# Reading a minibinder interface on a TlpA family disulfide reductase, substitution by substitution

Target, TlpA family protein disulfide reductase from Algiphilus: MRLPGRAAAFLLAAAAVQGWPLTAAAVEVGEPAPPITGPRADGSSFELSELSGDIVYVDFWASWCAPCRAAMPRLDELHASLGARGFSVVGVNVDRKRRSAERMLEQVPVDFPVVFDPEGQWAERYALPGMPSGYLIDGDGVVRYRHTGYREGDLPKLANEIEKLLEENQP

Binder, the 63-residue starting minibinder: MSKKKEITIEEFAEFAREYAKENGLDNAEEYISQYKNGDFPSASPEFEDFVDKVYDYIEEKRK

Modelled complex:
């Protein structure tokens, strides 16, 4: 008899209740980093997968964000000092207008790659809680540390997390 | 060639108030607070425009 125990029906109902939103949930430590693609300043295409195998810090920033502006020179110092060891910074800009982003880069020049996300595709995919938001990604593409905002103690802590991952990534 | 020094948060706020007063804008303090905090993932087009206009204003004053 098939009246009782339509277990498939209950499982289907449970699955329907567990239906995910159309937008990504917040990115957590231990999860794969979502992709990031977009134009660089010179018009060439960037893909986060280009940095596979490296330790990567992704920094979401905007010209209207004073804490973002304060953090960028310090991230550039990390990028420069640790680059030879397999560490990279990537700045993902979320300004709607390229002019706004370029003005800030003129005032706060950096050597790390900047990728433009004017439609907020990656900001939405990462479900950013605020600005700046940063994600430290290991060589296997897994998020190992995340950070929102910019306070004085944040850079030493980030540097320690980067050092841990660089040691793990050694042959 | 370039004299684009970093503007401090407080310098931005001072120029933003001057700009708003000269242009009859009543919402400058809300925008200044948004600029200082950055605690949301995206800005309204109006806020972005305000920030751009204040930077334009600063550049004019520094001539």
């Amino acid at each position: 008899m098939r009246l009782p125990g339509r277990a498939a029906a209950f499982l289907l109902a449970a699955a329907a209740v567990q239906g995910w939103p159309l937008t990504a949930a917040a990115v957590e430590v231990g999860e794969p980093a979502p992709p990031i693609t977009g134009p660089r300043a010179d018009g060439s295409s960037f893909e986060l997968s280009e940095l596979s195998g490296d330790i990567v810090y992704v920094d979401f920033w905007a010209s209207w964000c004073a804490p973002c502006r304060a953090a960028m020179p310090r991230l550039d110092e990390l990028h420069a000092s640790l680059g030879a060891r397999g560490f990279s910074v990537v700045g993902v800009n979320v300004d709607r207008k390229r002019r706004s982003a370029e003005r800030m880069l003129e005032q706060v020049p950096v050597d790390f790659p900047v990728v433009f996300d004017p439609e907020g595709q990656w900001a939405e995919r990462y479900a950013l809680p605020g600005m700046p938001s940063g994600y430290l990604i290991d060589g296997d593409g897994v998020v190992r540390y995340r950070h929102t905002g910019y306070r004085e103690g944040d850079l030493p802590k980030l540097a320690n997390e980067i050092e841990k991952l660089l040691e793990e990534n050694q042959p | 060639m370039s004299k684009k020094k970093e503007i401090t948060i407080e310098e931005f706020a001072e120029f933003a108030r001057e700009y708003a007063k000269e242009n009859g804008l009543d919402n400058a303090e809300e925008y200044i607070s948004q600029y200082k905090n950055g605690d949301f993932p995206s800005a309204s087009p109006e806020f972005e425009d305000f920030v751009d206009k204040v930077y334009d204003y600063i550049e004019e004053k520094r001539k």

The target belongs to a family of thioredoxin-like proteins that handle disulfide chemistry through a Cys-X-X-Cys motif, here Cys65 to Cys68. The binder sits beside that motif. Target Trp64 is the central hydrophobic feature, with Ala66 next to it and the loop from Leu128 to Pro132 nearby. Around them lies a strongly basic area: Arg69, Arg96, Lys97, Arg99 and Arg103.

The binder answers with its second helix (Tyr35), the loop after it (Gly38 to Ala43) and its third helix. On that third helix, Phe47 and Val51 rest against Trp64, while Glu48, Asp52 and Asp56 face the basic residues.

Everything below, structures and outcomes alike, comes from computational prediction of the complex and its interface, not from measurement. Each candidate is compared with the baseline, meaning the best design so far.

## Glu6→Lys with Ser42→Lys

This candidate carries two substitutions in binder loops, and it underperforms the baseline in silico by a wide margin. Before the change, Glu6 has no lasting contact with the target and Ser42 only grazes Trp64. Afterwards, the model cannot settle on how the binder docks, so there are no new contacts to trust. One plausible reason is charge, since two extra lysines face a target surface already rich in arginine. The pair is tested together, so neither lysine can be singled out. The starting design remains the baseline.

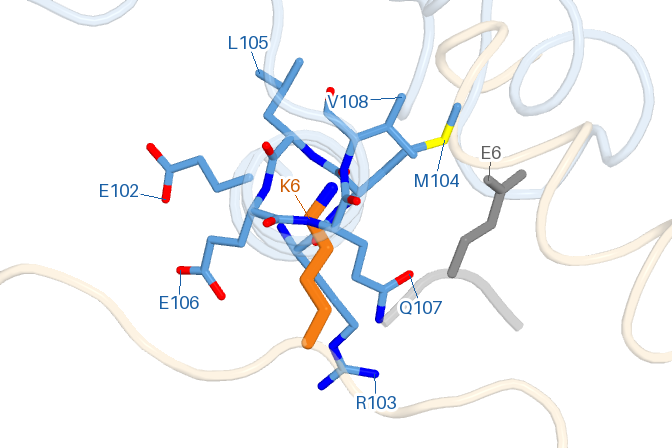
Close-up of Glu6→Lys, laid onto the earlier design's pose, with target residues Glu102 to Val108; the old side chain is gray, the new one orange and the target's residues blue. Throughout, dashed lines are the polar contacts of just the one model drawn; some don't hold up in repeat predictions, and the text doesn't count them.

## Lys4→Thr

With this substitution in the binder's N-terminal loop, the candidate outperforms the baseline in silico. Lys4 lies along target Gln107, and the shorter Thr4 only just reaches it. Elsewhere, the backbone of binder Phe40 gains a hydrogen bond with the backbone of target Met131. Less contact at position 4 does not explain a gain, though removing a positive charge near a basic surface may help. Thr4 is carried forward in the new baseline.

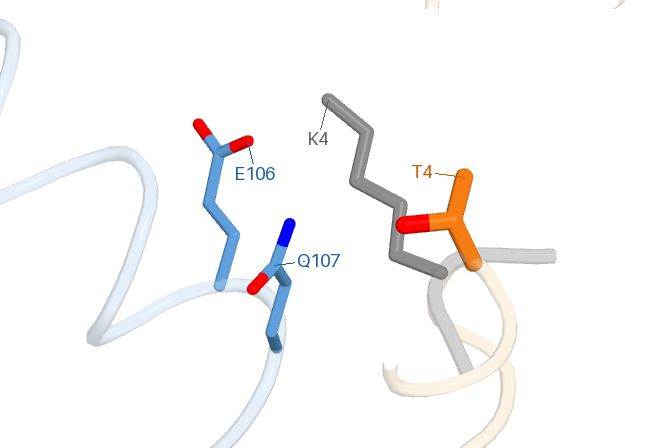
Close-up of Lys4→Thr with target residues Glu106 and Gln107.

## Glu48→Arg

Reversing the charge at this position on the third helix makes the modelled interface deteriorate severely. In the baseline, Glu48 rests against Trp64 and Arg96, hydrogen-bonds to Trp64 and forms a salt bridge with Arg96. With Arg48, the prediction no longer gives a dependable docked arrangement. The likely reason is repulsion, because an arginine now points at the target's own Arg96. The baseline is unchanged.

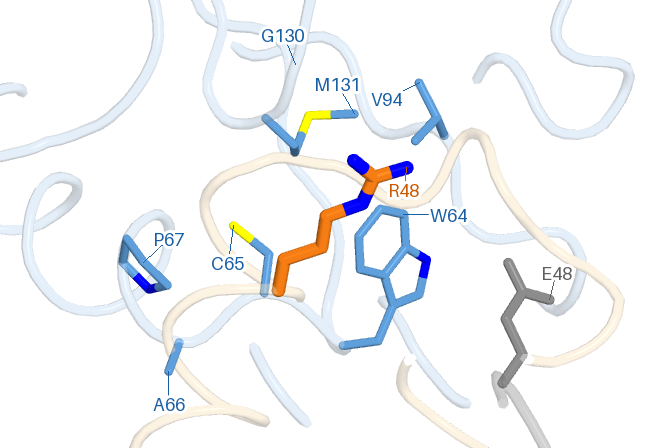
Close-up of Glu48→Arg, laid onto the earlier design's pose, with target residues Trp64 to Pro67, Val94, Gly130 and Met131.

## Ser42→Phe

Putting a large aromatic on the loop leaves the candidate level with the baseline. Ser42 skims Trp64, whereas Phe42 lies against target Ala123 and Glu124. The Phe40 backbone hydrogen bond with Met131 disappears at the same time. New contact in one place and a lost bond in another may roughly cancel out. The substitution is not kept.

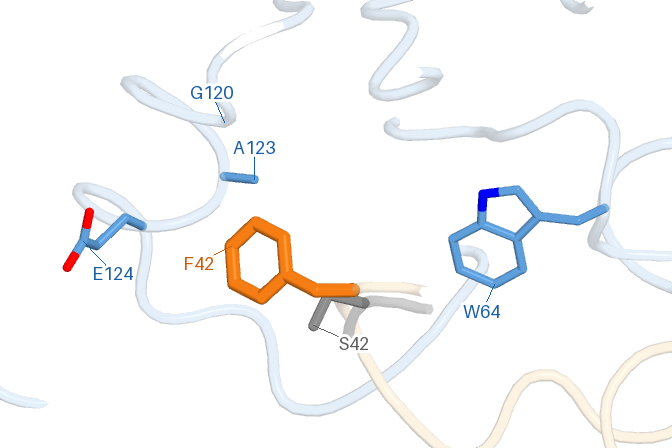
Close-up of Ser42→Phe with target residues Trp64, Gly120, Ala123 and Glu124.

## Asp52→His

Here the modelled interaction gets much weaker. Asp52, on the third helix, forms salt bridges with Lys97 and Arg103 and hydrogen-bonds to Ser100, and its backbone hydrogen-bonds to Arg103. His52 still rests against Arg103 and hydrogen-bonds to it, but the salt bridges and the Ser100 bond are gone. Glu48 picks up hydrogen bonds to the backbones of Arg96 and Lys97, while losing its bond to Trp64. The loss of a negative charge among basic residues is the simplest explanation. Asp52 stays.

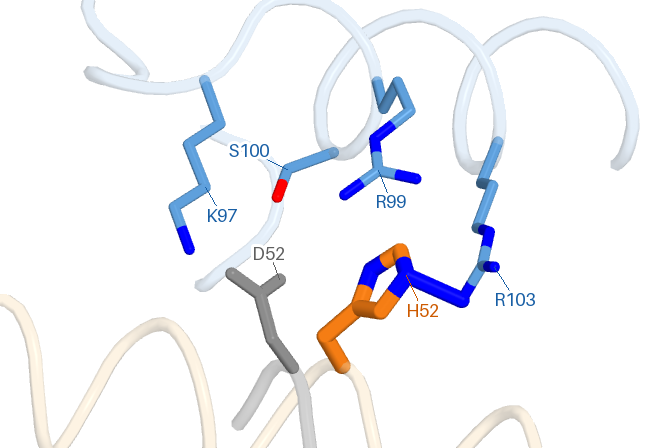
Close-up of Asp52→His with target residues Lys97, Arg99, Ser100 and Arg103.

## Asp52→Arg

A second substitution at the same position also underperforms in silico, this time by a plain rather than a large margin. Arg52 keeps only the hydrogen bond from its backbone to Arg103; both salt bridges and the Ser100 bond vanish. A positive side chain beside Lys97 and Arg103 probably meets repulsion where Asp52 found attraction. Why arginine fares less badly than histidine is not clear from the contacts. The baseline stands.

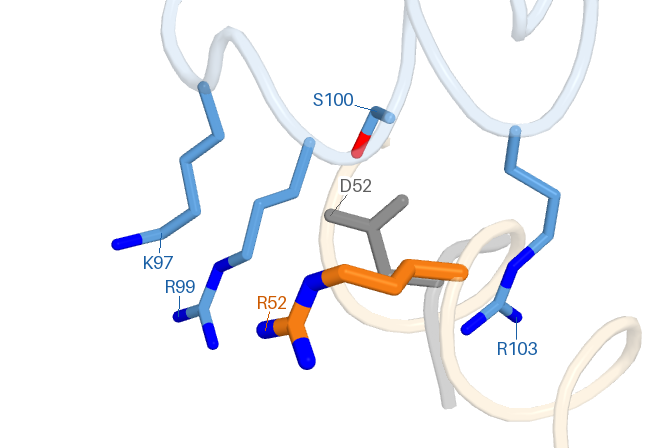
Close-up of Asp52→Arg with target residues Lys97, Arg99, Ser100 and Arg103.

## Glu6→Asp with Glu48→Gln

Combining these two substitutions sends the candidate far below the baseline. Glu6 has no lasting target contact to lose, whereas Glu48 bonds to Trp64 and bridges to Arg96. The docked position becomes too uncertain to read. Losing the charge at position 48 is a reasonable suspect, but this pair alone cannot prove it. Neither change is kept.

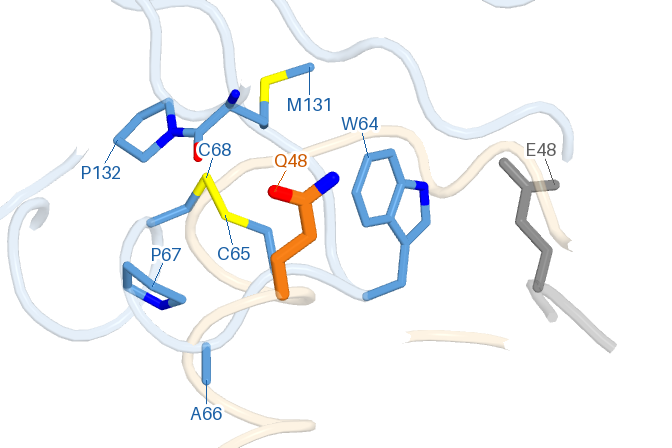
Close-up of Glu48→Gln, laid onto the earlier design's pose, with target residues Trp64 to Cys68, Met131 and Pro132.

## Asn37→Asp

This substitution, at the end of the second helix, makes essentially no difference to the modelled interface. Asn37 lightly touches target Pro67 and Met131, and Asp37 does the same. The two side chains are almost the same size, and neither neighbour carries a charge that would reward the new one. The baseline keeps Asn37.

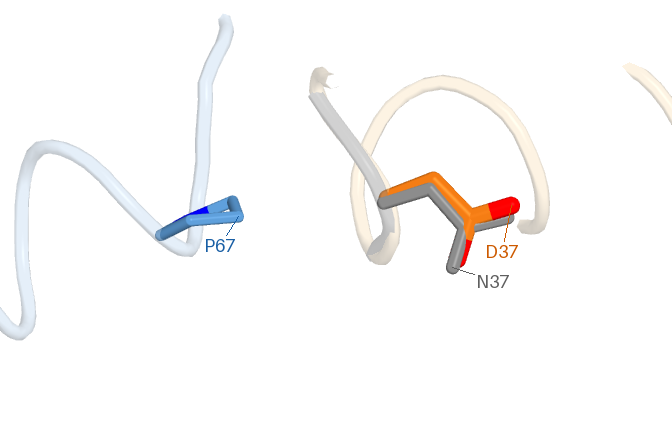
Close-up of Asn37→Asp with target residue Pro67.

## Tyr35→Asp

Replacing this second-helix aromatic causes a large deterioration in the modelled interface. Tyr35 rests against Trp64 and Ala66 and shares a backbone-to-backbone hydrogen bond with Ala66. With Asp35, no reliable docking arrangement emerges. A small charged group is probably a poor substitute for a broad aromatic ring beside tryptophan and alanine. Tyr35 remains.

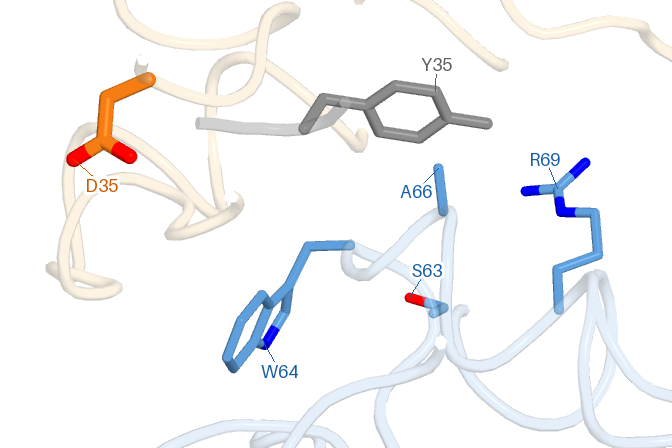
Close-up of Tyr35→Asp, laid onto the earlier design's pose, with target residues Ser63, Trp64, Ala66 and Arg69.

## Pro41→Ser with Glu48→Pro

The candidate with both substitutions underperforms the baseline in silico. Pro41 rests against target Leu128, and Ser41 finds no lasting contact. Pro48 still meets Trp64 but loses the salt bridge with Arg96 and the hydrogen bond to Trp64. Nearby, Ala43 loses its contact with Trp64 and its backbone bond to Arg96, and Pro45 also comes away from Arg96. Proline cannot offer the charge that glutamate does, but the separate effects of the two changes remain unknown. Both are dropped.

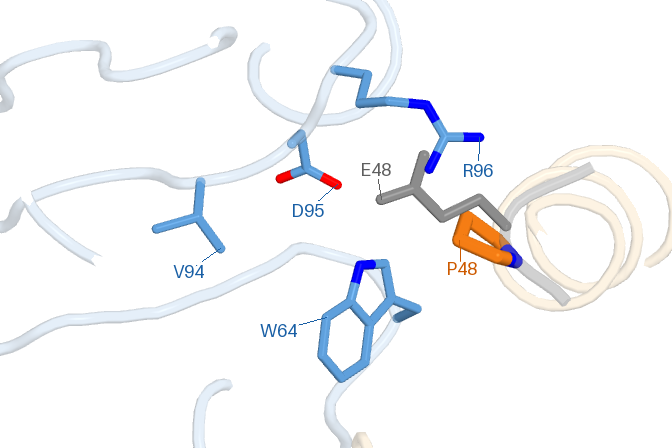
Close-up of Glu48→Pro with target residues Trp64, Val94, Asp95 and Arg96.

## Gly38→His

Adding a large side chain to this loop glycine makes the modelled interaction far weaker. Gly38 shares a backbone-to-backbone hydrogen bond with Met131. With His38, the predicted placement of the binder cannot be relied on. The added bulk probably does not fit where the two backbones run close together. Glycine is retained.

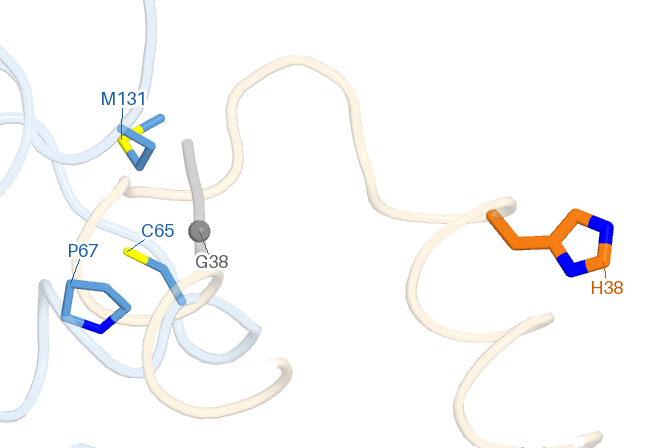
Close-up of Gly38→His, laid onto the earlier design's pose, with target residues Cys65, Pro67 and Met131.

## Asn37→Leu with Glu48→Asp

This pair leaves the candidate far behind the baseline. Asn37 has only light contact with Pro67 and Met131, while Glu48 makes the Trp64 and Arg96 contacts already described. The model offers no trustworthy docked position. Asp48 keeps the negative charge but is shorter, so reach may matter; with Leu37 present too, that remains a guess. The baseline does not move.

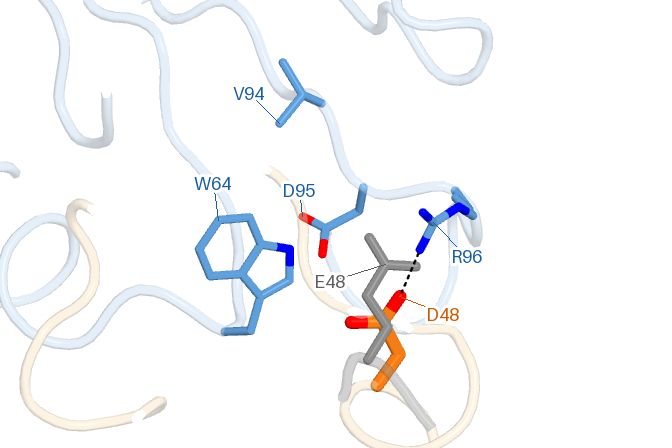
Close-up of Glu48→Asp with target residues Trp64, Val94, Asp95 and Arg96.

## Ala43→Asn

With this loop substitution, the modelled interface deteriorates, though not drastically. Ala43 rests against Trp64, and its backbone hydrogen-bonds to Arg96. Asn43 has only slight contact with Arg96. Phe40 moves onto Met131 but gives up its backbone bond there. A larger, polar side chain seems less suited to the space beside Trp64. Ala43 stays.

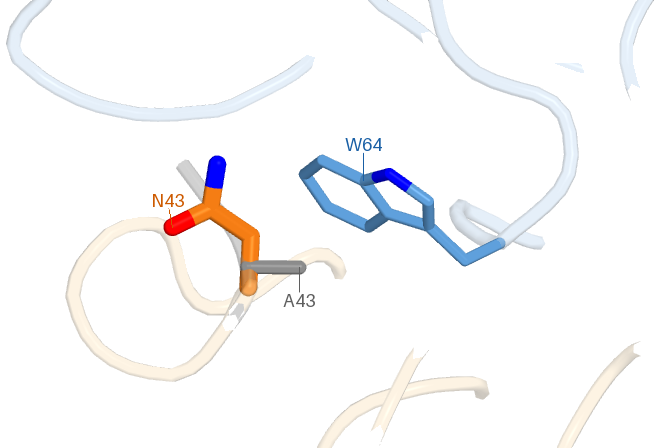
Close-up of Ala43→Asn with target residue Trp64.

## Gly38→Ala

Even this addition of a single methyl group makes the candidate underperform by a wide margin. The backbone bond between Gly38 and Met131 can no longer be counted on, because the docked position itself is uncertain. Together with the histidine result, this suggests that the site has little room for any side chain. Gly38 remains in the baseline.

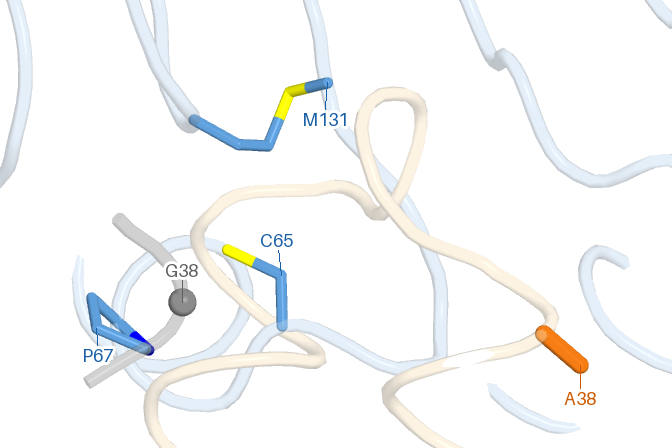
Close-up of Gly38→Ala, laid onto the earlier design's pose, with target residues Cys65, Pro67 and Met131.

## Phe47→Trp

Exchanging one aromatic for a larger one on the third helix weakens the modelled interaction severely. Phe47 rests against Trp64, but with Trp47 the prediction gives no firm docking. Aromatic character is preserved, so the extra size is the more likely problem. The baseline keeps phenylalanine.

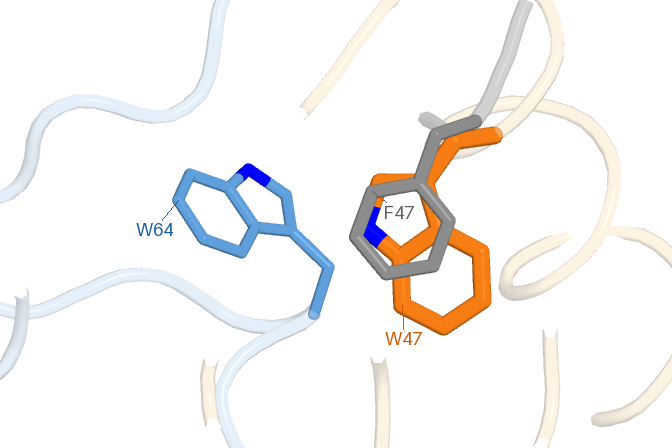
Close-up of Phe47→Trp with target residue Trp64.

## Glu48→Gln

Tested on its own, this substitution greatly underperforms the baseline in silico. Glutamine is nearly the same size as glutamate but has no charge, so it cannot form the salt bridge with Arg96. Once again, the docked arrangement is unresolved. This isolates the effect of position 48 and points to the charge itself as important. Glu48 stays.

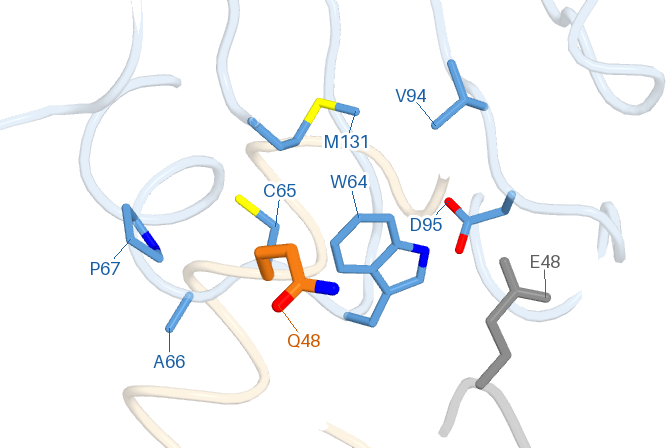
Close-up of Glu48→Gln, laid onto the earlier design's pose, with target residues Trp64 to Pro67, Val94, Asp95 and Met131.

## Gly38→Ala with Phe40→Ile

This loop pair also falls far short of the baseline. Both original residues share backbone hydrogen bonds with Met131, and neither bond can be confirmed in the unsettled prediction. Since Gly38→Ala is just as damaging alone, the result says little about Ile40. Both positions revert.

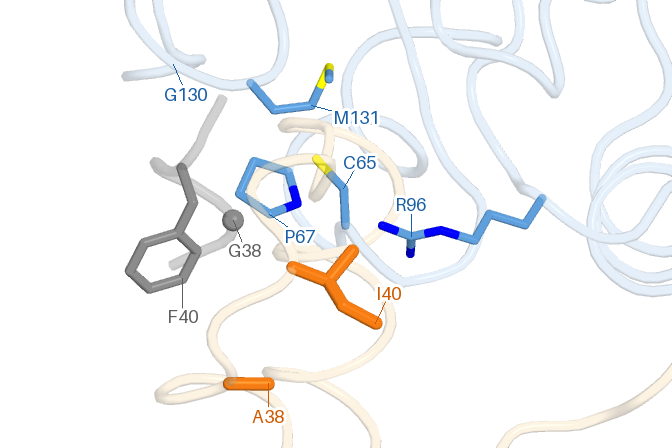
Close-up of Gly38→Ala and Phe40→Ile, laid onto the earlier design's pose, with target residues Cys65, Pro67, Arg96, Gly130 and Met131.

## Tyr55→Trp

On the third helix, this substitution makes the modelled interface improve. Tyr55 hydrogen-bonds to Arg69 and rests against Arg103. Trp55 gives up that hydrogen bond but lies across Arg69, Arg103 and Gln107. The Phe40 backbone bond with Met131 is lost, yet the outcome is still better. A larger aromatic surface over the arginine side chains is the probable benefit. Trp55 joins Thr4 in the new baseline.

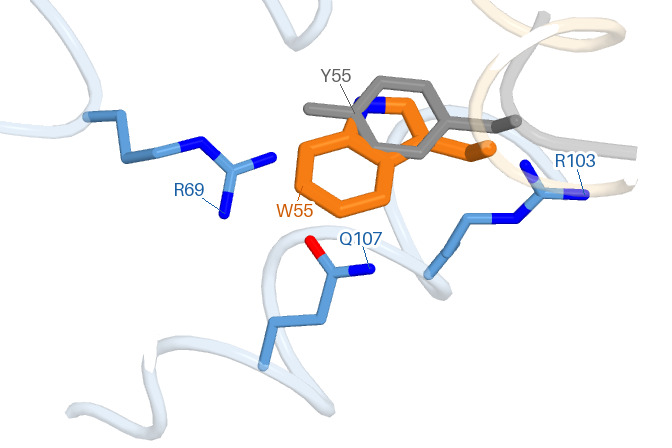
Close-up of Tyr55→Trp with target residues Arg69, Arg103 and Gln107.

## Ile9→Ser with Phe40→Leu

The candidate with these two substitutions outperforms the baseline in silico. Ile9, on the first helix, rests against Ala66, while Ser9 only skims it. Phe40 sits against Trp64, and Leu40 has light contact with Trp64, Gly130 and Met131. The contacts shrink rather than grow, so they do not explain the gain, and the pair cannot be separated. Both substitutions are carried forward.

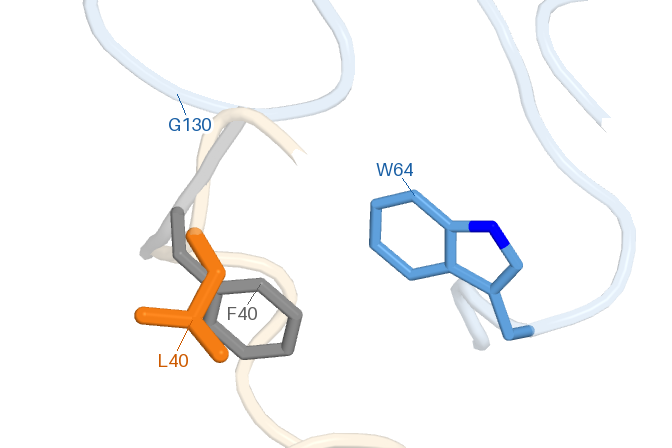
Close-up of Phe40→Leu with target residues Trp64 and Gly130.

## The design that comes out on top

The overall best combines Lys4→Thr, Ile9→Ser, Phe40→Leu and Tyr55→Trp, and is predicted to be far better than the start: MSKTKEITSEEFAEFAREYAKENGLDNAEEYISQYKNGDLPSASPEFEDFVDKVWDYIEEKRK

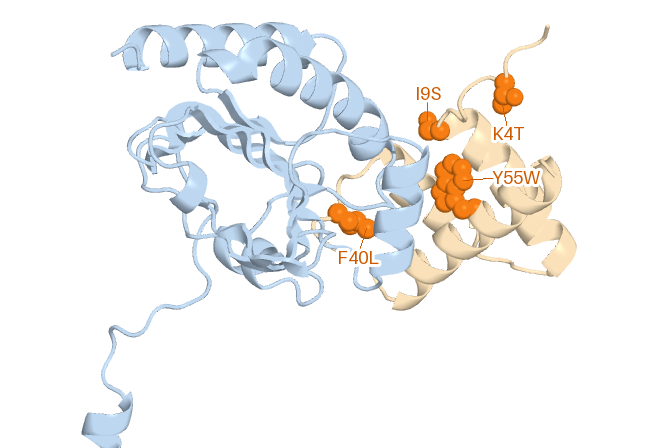
The whole final complex, with the target pale blue, the binder pale orange and the side chains that differ from the start shown as orange spheres.

## What this target wants from a binder

The predictions favor a binder that covers target Trp64 with well-fitted hydrophobic groups and meets the surrounding arginines with negative charge. Phe47 and Tyr35 serve the first need. A larger ring at 47 and a small acid at 35 both fare far worse. Ala43 suits its place beside Trp64 better than asparagine does.

For charge, position 48 favors glutamate. Glutamine alone and arginine alone both do far worse, while aspartate and proline also do poorly, but only in combination with other changes. Position 52 favors aspartate over histidine or arginine. In the final model, Asp56 and Glu59 also form salt bridges with Arg103, although neither is tested by substitution.

Position 38 favors glycine, with its backbone bonded to Met131; even alanine is costly. Position 55 favors a broad aromatic, and tryptophan over Arg69, Arg103 and Gln107 is predicted to be better than tyrosine.

Some positions are more forgiving. Asn37 tolerates aspartate, and Ser42 tolerates phenylalanine. Threonine is favored over lysine at position 4. Ser9 and Leu40 are favored only as a pair, so their separate value is open. What to avoid is added positive charge facing the basic patch, bulk at position 38, and loss of the acids at 48 and 52.